# Mutating a minibinder against DnaJ

An arginine juts from a helix of the target, the molecular chaperone DnaJ from Polymorphobacter, beside a patch of alanines and leucines.

Target sequence, possibly a single domain: MALLSLLGAFALWWLWPRKAKRGTGARAEARRLLGVSENADRAAIETAFRMQLQAAHPDHGGTSLETRRLTAARDLLLASKPQAGQ

Starting binder, 82 residues: PSPFDRLREEVEELLEDEENPELFFDIYVLFEALSEEVGISEEEFEEFRDRFVELADGGDDDEVIRFFRRTLRRLERKYGRR

A model of the two together, with the target as the first chain:
């Protein structure tokens, strides 16, 4: 049985008791929702937003919760301090 | 029930989920919807957003929720009429 340190370490890390009440940061979740990196600039965020919005907006309704979440994610990331490149 | 009372109930439901990694993002989304419904000024919304994000990134969940509840009561007093 060669459950090496690789598999054992991964299993231990995955089984580590997760903080049940720990929410991730709002910005981190917005990046995850849009699929952008921490270094994403405005153009990358807007491009990701448009791609996700097309996929999430199947009808002409636009009242879907997912559309609202995508818009909020874009707004959160664009309104942060890193605007002018630094 | 006012929009503020509804938001409180929805947040309590979110808090009952013990494992919700989207908790603070969901709270932010709900607050944004409230701000549009009630007509909260852009300046007040931006002040809330900046503080909320800073606190959420700081990792003290109880402080974030306390700040949110205080802010909600203050805005309810200003924009809610009773």
């Amino acid at each position: 049985m060669a459950l090496l340190s690789l598999l054992g370490a991964f299993a231990l890390w995955w089984l580590w008791p997760r903080k049940a009440k720990r929410g991730t940061g709002a910005r981190a979740e917005a990046r995850r929702l849009l699929g952008v990196s921490e270094n994403a600039d405005r153009a990358a965020i807007e491009t990701a937003f448009r791609m996700q919005l097309q996929a999430a907006h199947p009808d002409h309704g636009g009242t879907s919760l997912e559309t609202r979440r995508l818009t909020a994610a874009r707004d959160l990331l664009l309104a942060s301090k890193p605007q002018a490149g630094q | 029930p006012s929009p503020f009372d509804r938001l409180r109930e929805e947040v309590e439901e979110l808090l009952e989920d013990e494992e919700n990694p989207e908790l603070f993002f969901d709270i932010y989304v709900l607050f944004e919807a409230l701000s549009e419904e009630v007509g909260i000024s852009e300046e007040e919304f931006e002040e809330f957003r900046d503080r909320f994000v800073e606190l959420a990134d700081g990792g003290d969940d109880d402080e974030v929720i306390r700040f949110f509840r205080r802010t909600l009561r203050r805005l309810e007093r200003k924009y809610g009429r009773r």

All structures and mutation effects here are inferred from computation, not measured. Each trial mutates the current lead, initially the starting binder.

## Trial 1: E19R

Binder loop residue E19 has no lasting target contact. Is E19R a good or bad idea for binding?

Result: Neither; predicted binding holds steady. R19 meets target R18, but binder Y28 loses its hydrogen bond to target D75. The mutation is dropped.

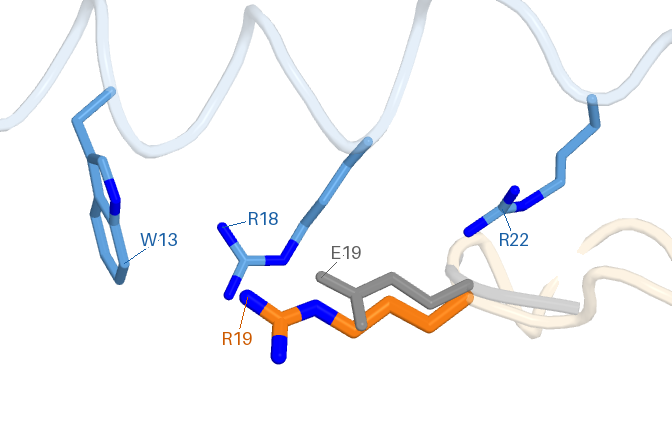
E19R near target W13, R18 and R22, with the old binder laid onto the new pose (old side chain gray, new orange, target blue). The close-ups each come from a single predicted structure, whose polar contacts are dashed; the description keeps to bonds found in a majority of the models.

## Trial 2: D26E/V53A

Binder D26 forms a salt bridge with target R69, while binder V53 grazes target R27 and L76. Is this pair likely to hurt the interaction?

Result: No, it is predicted to help, and both mutations are kept. E26 only brushes R69, while A53 rests against R27. The smaller side chain may let the binder's third helix approach, but neither mutation is tested alone.

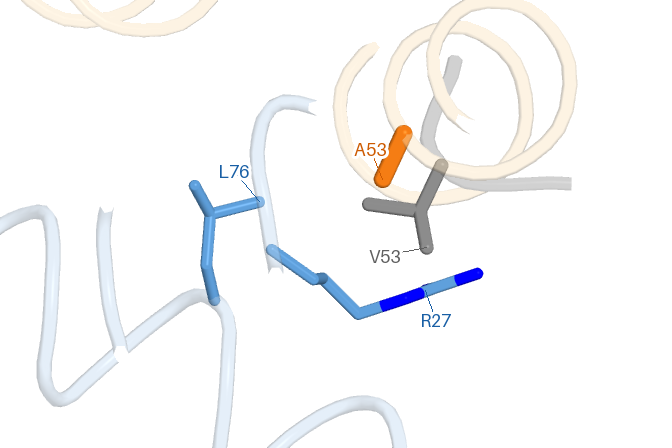
V53A with target R27 and L76.

## Trial 3: Y28V/A53Q

Binder Y28 lies against target A72 and L76 and hydrogen-bonds to D75; binder A53 contacts target R27. True or false: these mutations cost binding.

Result: True; the predicted loss is large, with no reliable pose, and both are discarded. Valine lacks tyrosine's reach and hydroxyl, and glutamine may crowd R27. Either could be responsible.

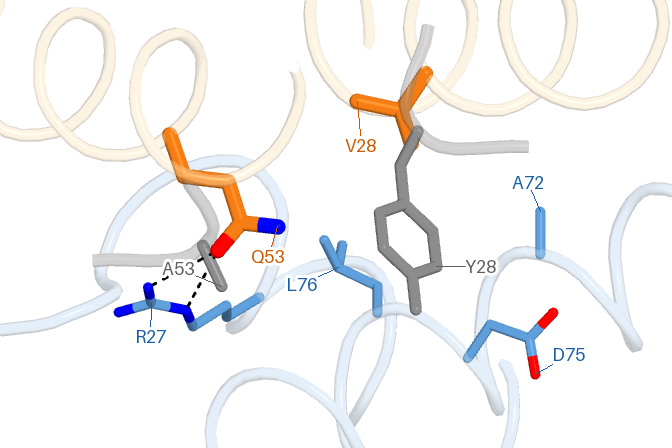
Y28V/A53Q with target R27, A72, D75 and L76.

## Trial 4: F25I

Binder F25 nestles among target E29, A30, L33, R69, A72, A73 and L76. Does the F25I variant hold on as well?

Result: Yes, about as well in the model, though it is not adopted. I25 keeps E29, L33 and R69 and adds a backbone hydrogen bond to E29. Binder F24 gains contacts with target A26 and E29, perhaps offsetting the smaller hydrophobic footprint.

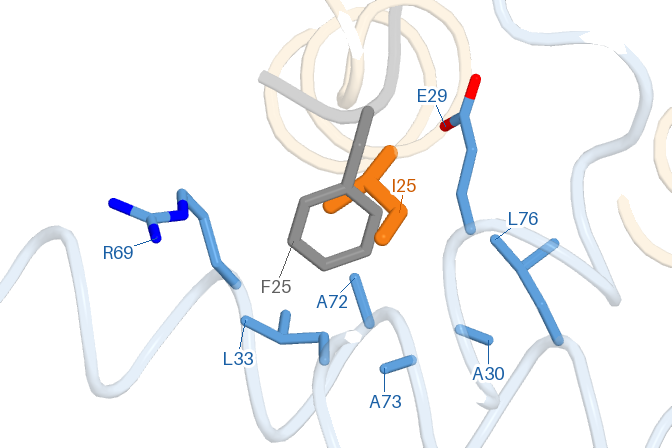
F25I amid target E29, L33, R69, A72 and L76.

## Trial 5: E32Q

Binder E32, on the second helix, skims target R68, T71 and A72. Would E32Q be a good or bad move?

Result: Neither; computed binding is about level, so E32 stays. Q32 settles against A72, but removing the negative charge apparently achieves little.

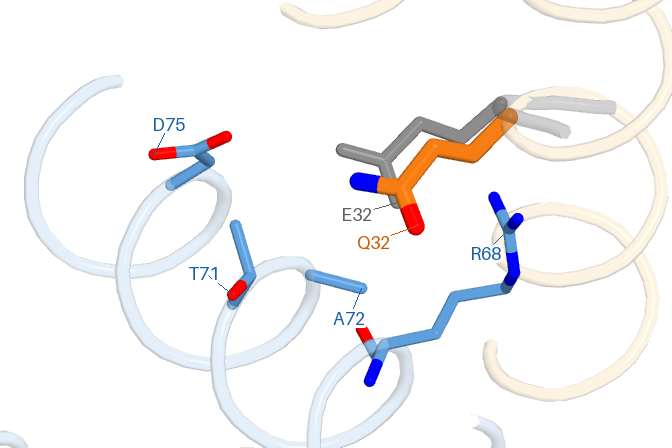
E32Q with target R68, T71, A72 and D75.

## Trial 6: E32R

The same binder glutamate, lightly touching target R68, T71 and A72, now becomes arginine. Is that likely to harm the interaction?

Result: No, it is expected to help, and E32R joins the current lead. R32 contacts target A72 and forms a salt bridge with D75, while binder E54 pairs with target R27. Since glutamine brings no gain, positive charge reaching D75 probably matters.

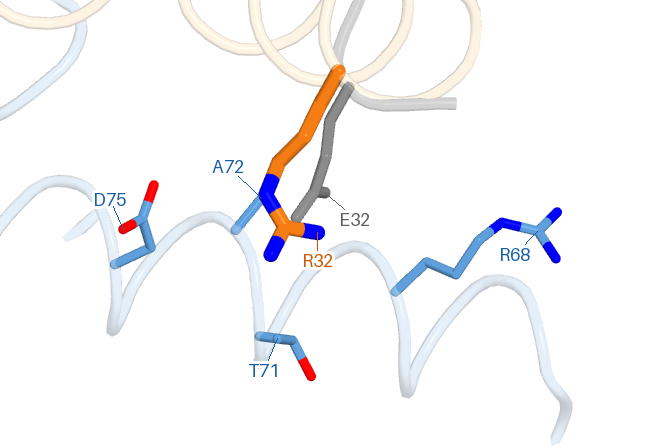
E32R with target R68, T71, A72 and D75.

## Trial 7: F45N

Binder F45, on the third helix, just reaches target D75. True or false: F45N gives up some binding.

Result: True; predicted binding falls, so F45 stays. N45 has no stable target contact, and the bridge from binder E54 to target R27 goes. The ring may support the binder's own helix packing, which a small polar residue would do poorly.

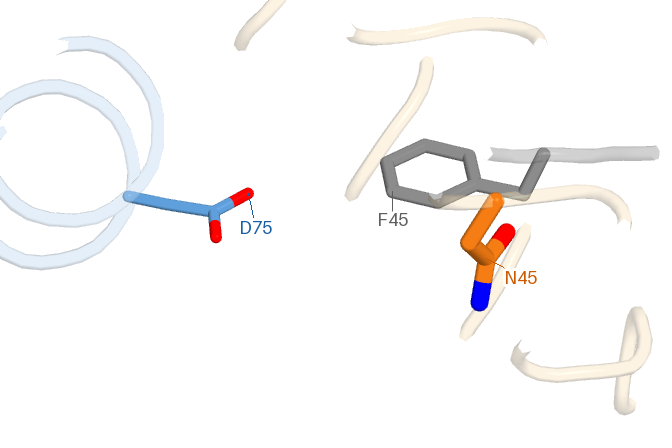
F45N near target D75.

## Trial 8: L23G/A56K

Binder L23 makes no consistent target contact, and binder A56 brushes target G25 and A26. Does the double variant grip as well?

Result: No, far less well in the model, which cannot place it with confidence. Glycine may loosen the binder's second helix, or lysine may crowd the target backbone. Neither is kept.

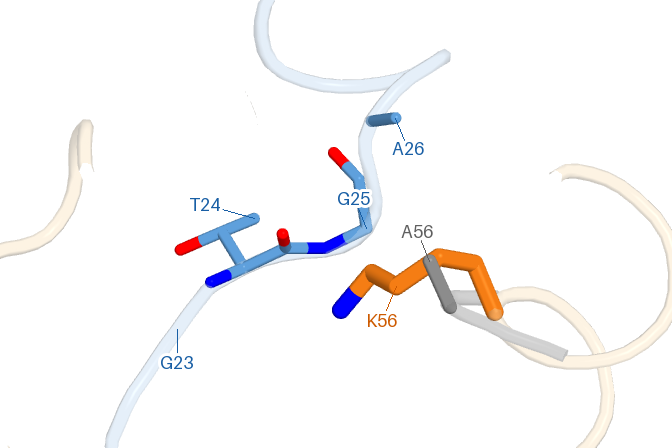
A56K near target G23, T24, G25 and A26, with the variant laid onto the earlier design's pose.

## Trial 9: S35A

Binder S35, on the second helix, has no regular target partner. Is S35A good or bad for binding?

Result: Neither; predicted affinity hardly moves, and S35 stays. Alanine also finds no partner, which probably explains the indifference.

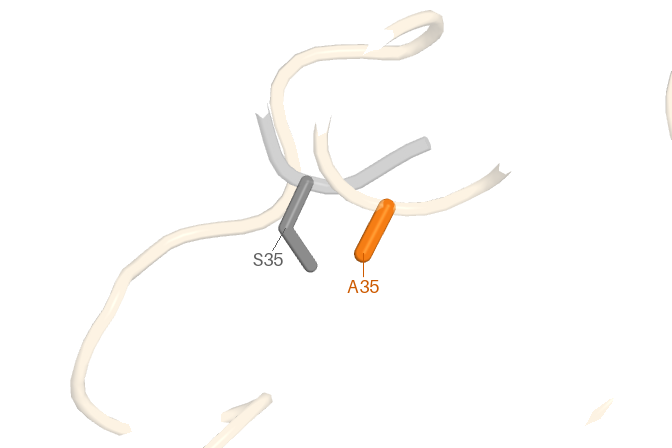
S35A, with no target residue close enough to draw.

## Trial 10: E22G

Binder E22 forms a salt bridge with target R69 but also presses against the like-charged target E29. Should we expect E22G to hurt?

Result: No, the modelled interaction stays about the same, and glycine is not adopted. G22 merely grazes target T24 and E29. Losing an attraction and a repulsion together may cancel out.

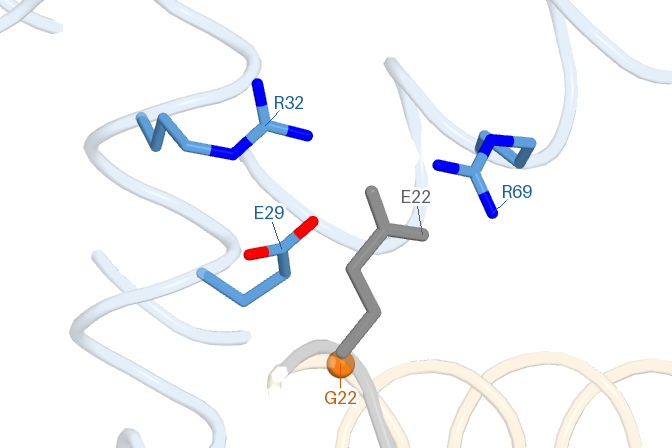
E22G with target E29, R32 and R69.

## Trial 11: E22K

Binder E22, between target E29 and R69, now has its charge reversed. True or false: E22K weakens binding.

Result: False; predicted binding is retained, without displacing the current lead. K22 contacts target E29 but sits near the positive target R32 and R69. These mixed surroundings seem to favor neither charge.

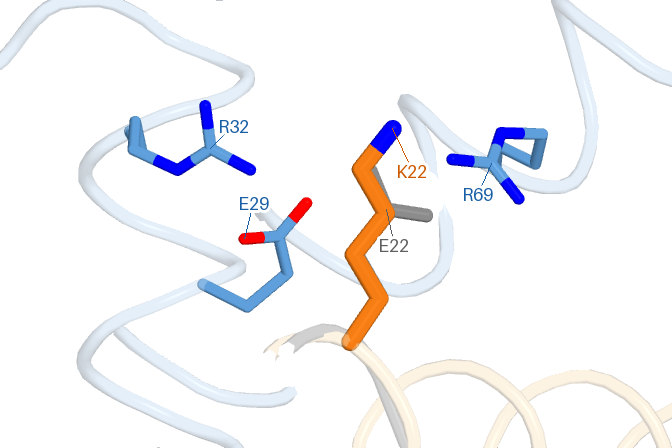
E22K with target E29, R32 and R69.

## Trial 12: A56T

Binder A56 lightly touches target G25 and A26, where a loop enters a helix. Does the A56T variant hold on as well?

Result: Yes, and better by prediction, so it becomes the current lead. T56 fits against both residues and hydrogen-bonds to the A26 backbone. A short side chain with a hydroxyl seems well suited to this accessible main chain.

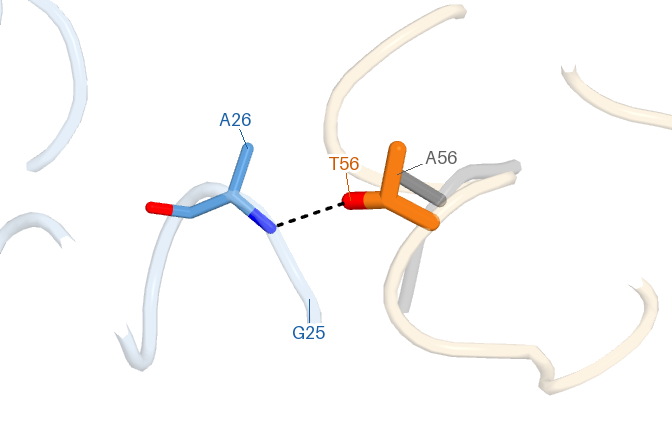
A56T with target G25 and A26.

## Trial 13: F25K

Binder F25 contacts target E29, A30, L33, R69, A72 and A73. Is lysine here a good or bad idea?

Result: Bad; predicted binding drops sharply, no dependable pose emerges, and F25 stays. Isoleucine is tolerated here, so the likely problem is burying a charge in a largely nonpolar pocket beside R69.

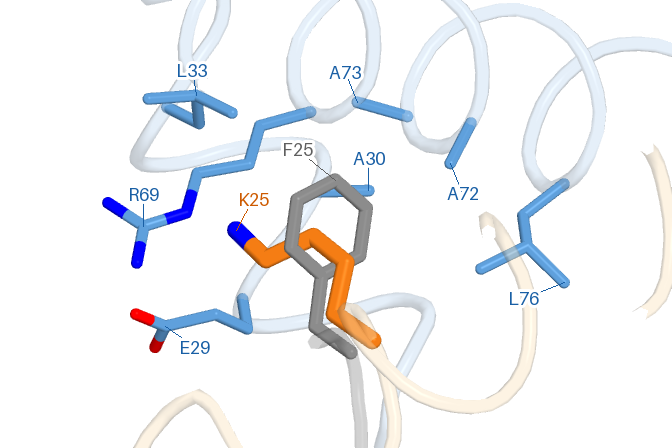
F25K amid target E29, L33, R69, A72 and L76.

## Trial 14: L23H

In the current lead, binder L23 leans on target R22. Might L23H damage the interaction?

Result: No, it is predicted to stay much the same, and L23 remains. H23 only skims target K21 and G23, and binder N20 loses its backbone hydrogen bond with target R22. This loop may be flexible enough to adjust.

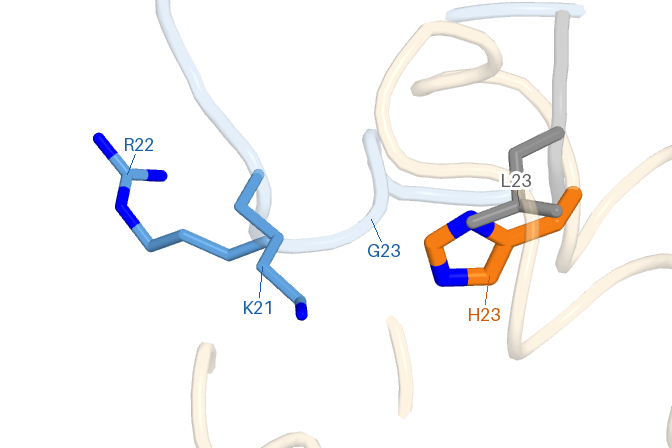
L23H with target K21, R22 and G23.

## Trial 15: Y28W/R49M

Binder Y28 covers target A72 and L76, and binder R49 lies along target L76 and A79. True or false: this pair sacrifices binding.

Result: True; the computed loss is large, with no trustworthy pose, and both are rejected. Tryptophan may be too bulky, or methionine may remove useful positive charge near target D75. The trial cannot separate the two.

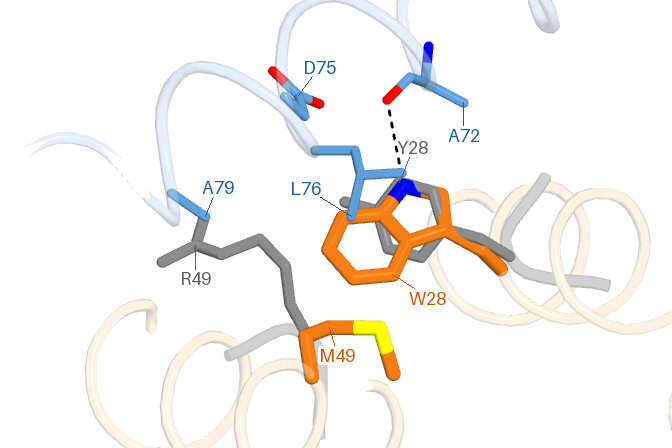
Y28W/R49M with target A72, D75, L76 and A79.

## Trial 16: V64A

Binder V64, on the fourth helix, has no persistent target contact. Does the V64A variant bind as well?

Result: Yes, and predicted binding improves, so it is kept. A64 has no target partner either, but binder F24 gains contacts with target R22 and A26, and binder Y28 hydrogen-bonds to the target A72 backbone. Some other contacts lapse. The effect seems indirect, perhaps a repacking of the binder's helices.

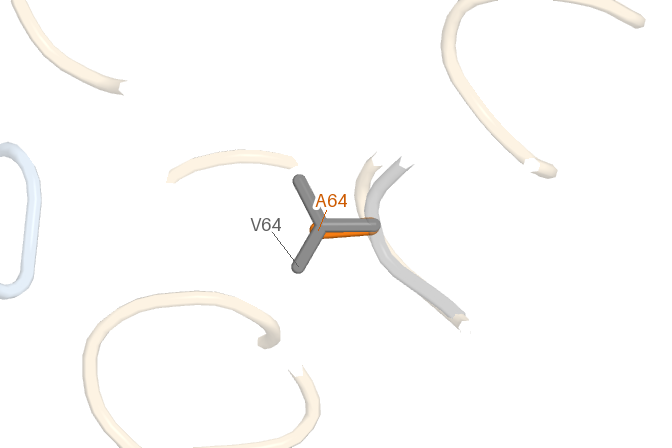
V64A, with no target residue close enough to draw.

## What this target wants

The best design carries D26E/E32R/V53A/A56T/V64A and is predicted to bind far better than the start.

Final sequence: PSPFDRLREEVEELLEDEENPELFFEIYVLFRALSEEVGISEEEFEEFRDRFAELTDGGDDDEAIRFFRRTLRRLERKYGRR

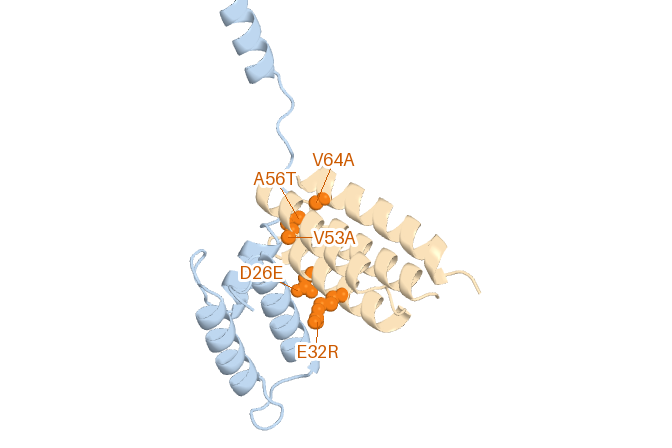
The final complex, target pale blue and binder pale orange, with side chains changed from the start as orange spheres.

The predictions favor a hydrophobic residue at binder position 25, phenylalanine or isoleucine, set between the target's helices against L33 and R69. Beside it, binder Y28 and R49 cover target L76. Both look worth keeping, although they are only ever replaced in paired mutations.

Around this core, the models favor complementary charges. Binder E26 pairs with target R69, and binder D57 with target R27. Arginine is preferred at binder position 32, near target D75, though binder R49 supplies that salt bridge in the final model.

Small side chains appear to suit the approach to target G25, A26 and R27: alanine at binder position 53 and threonine at 56. The target loop around R22 offers further backbone hydrogen bonds. Behind the interface, the predictions favor binder F45 and A64, while positions 19, 22 and 35 tolerate the changes tried.

They argue against lysine at binder position 25 and asparagine at 45. Less certainly, they warn against long side chains at 53 or 56 and glycine at 23.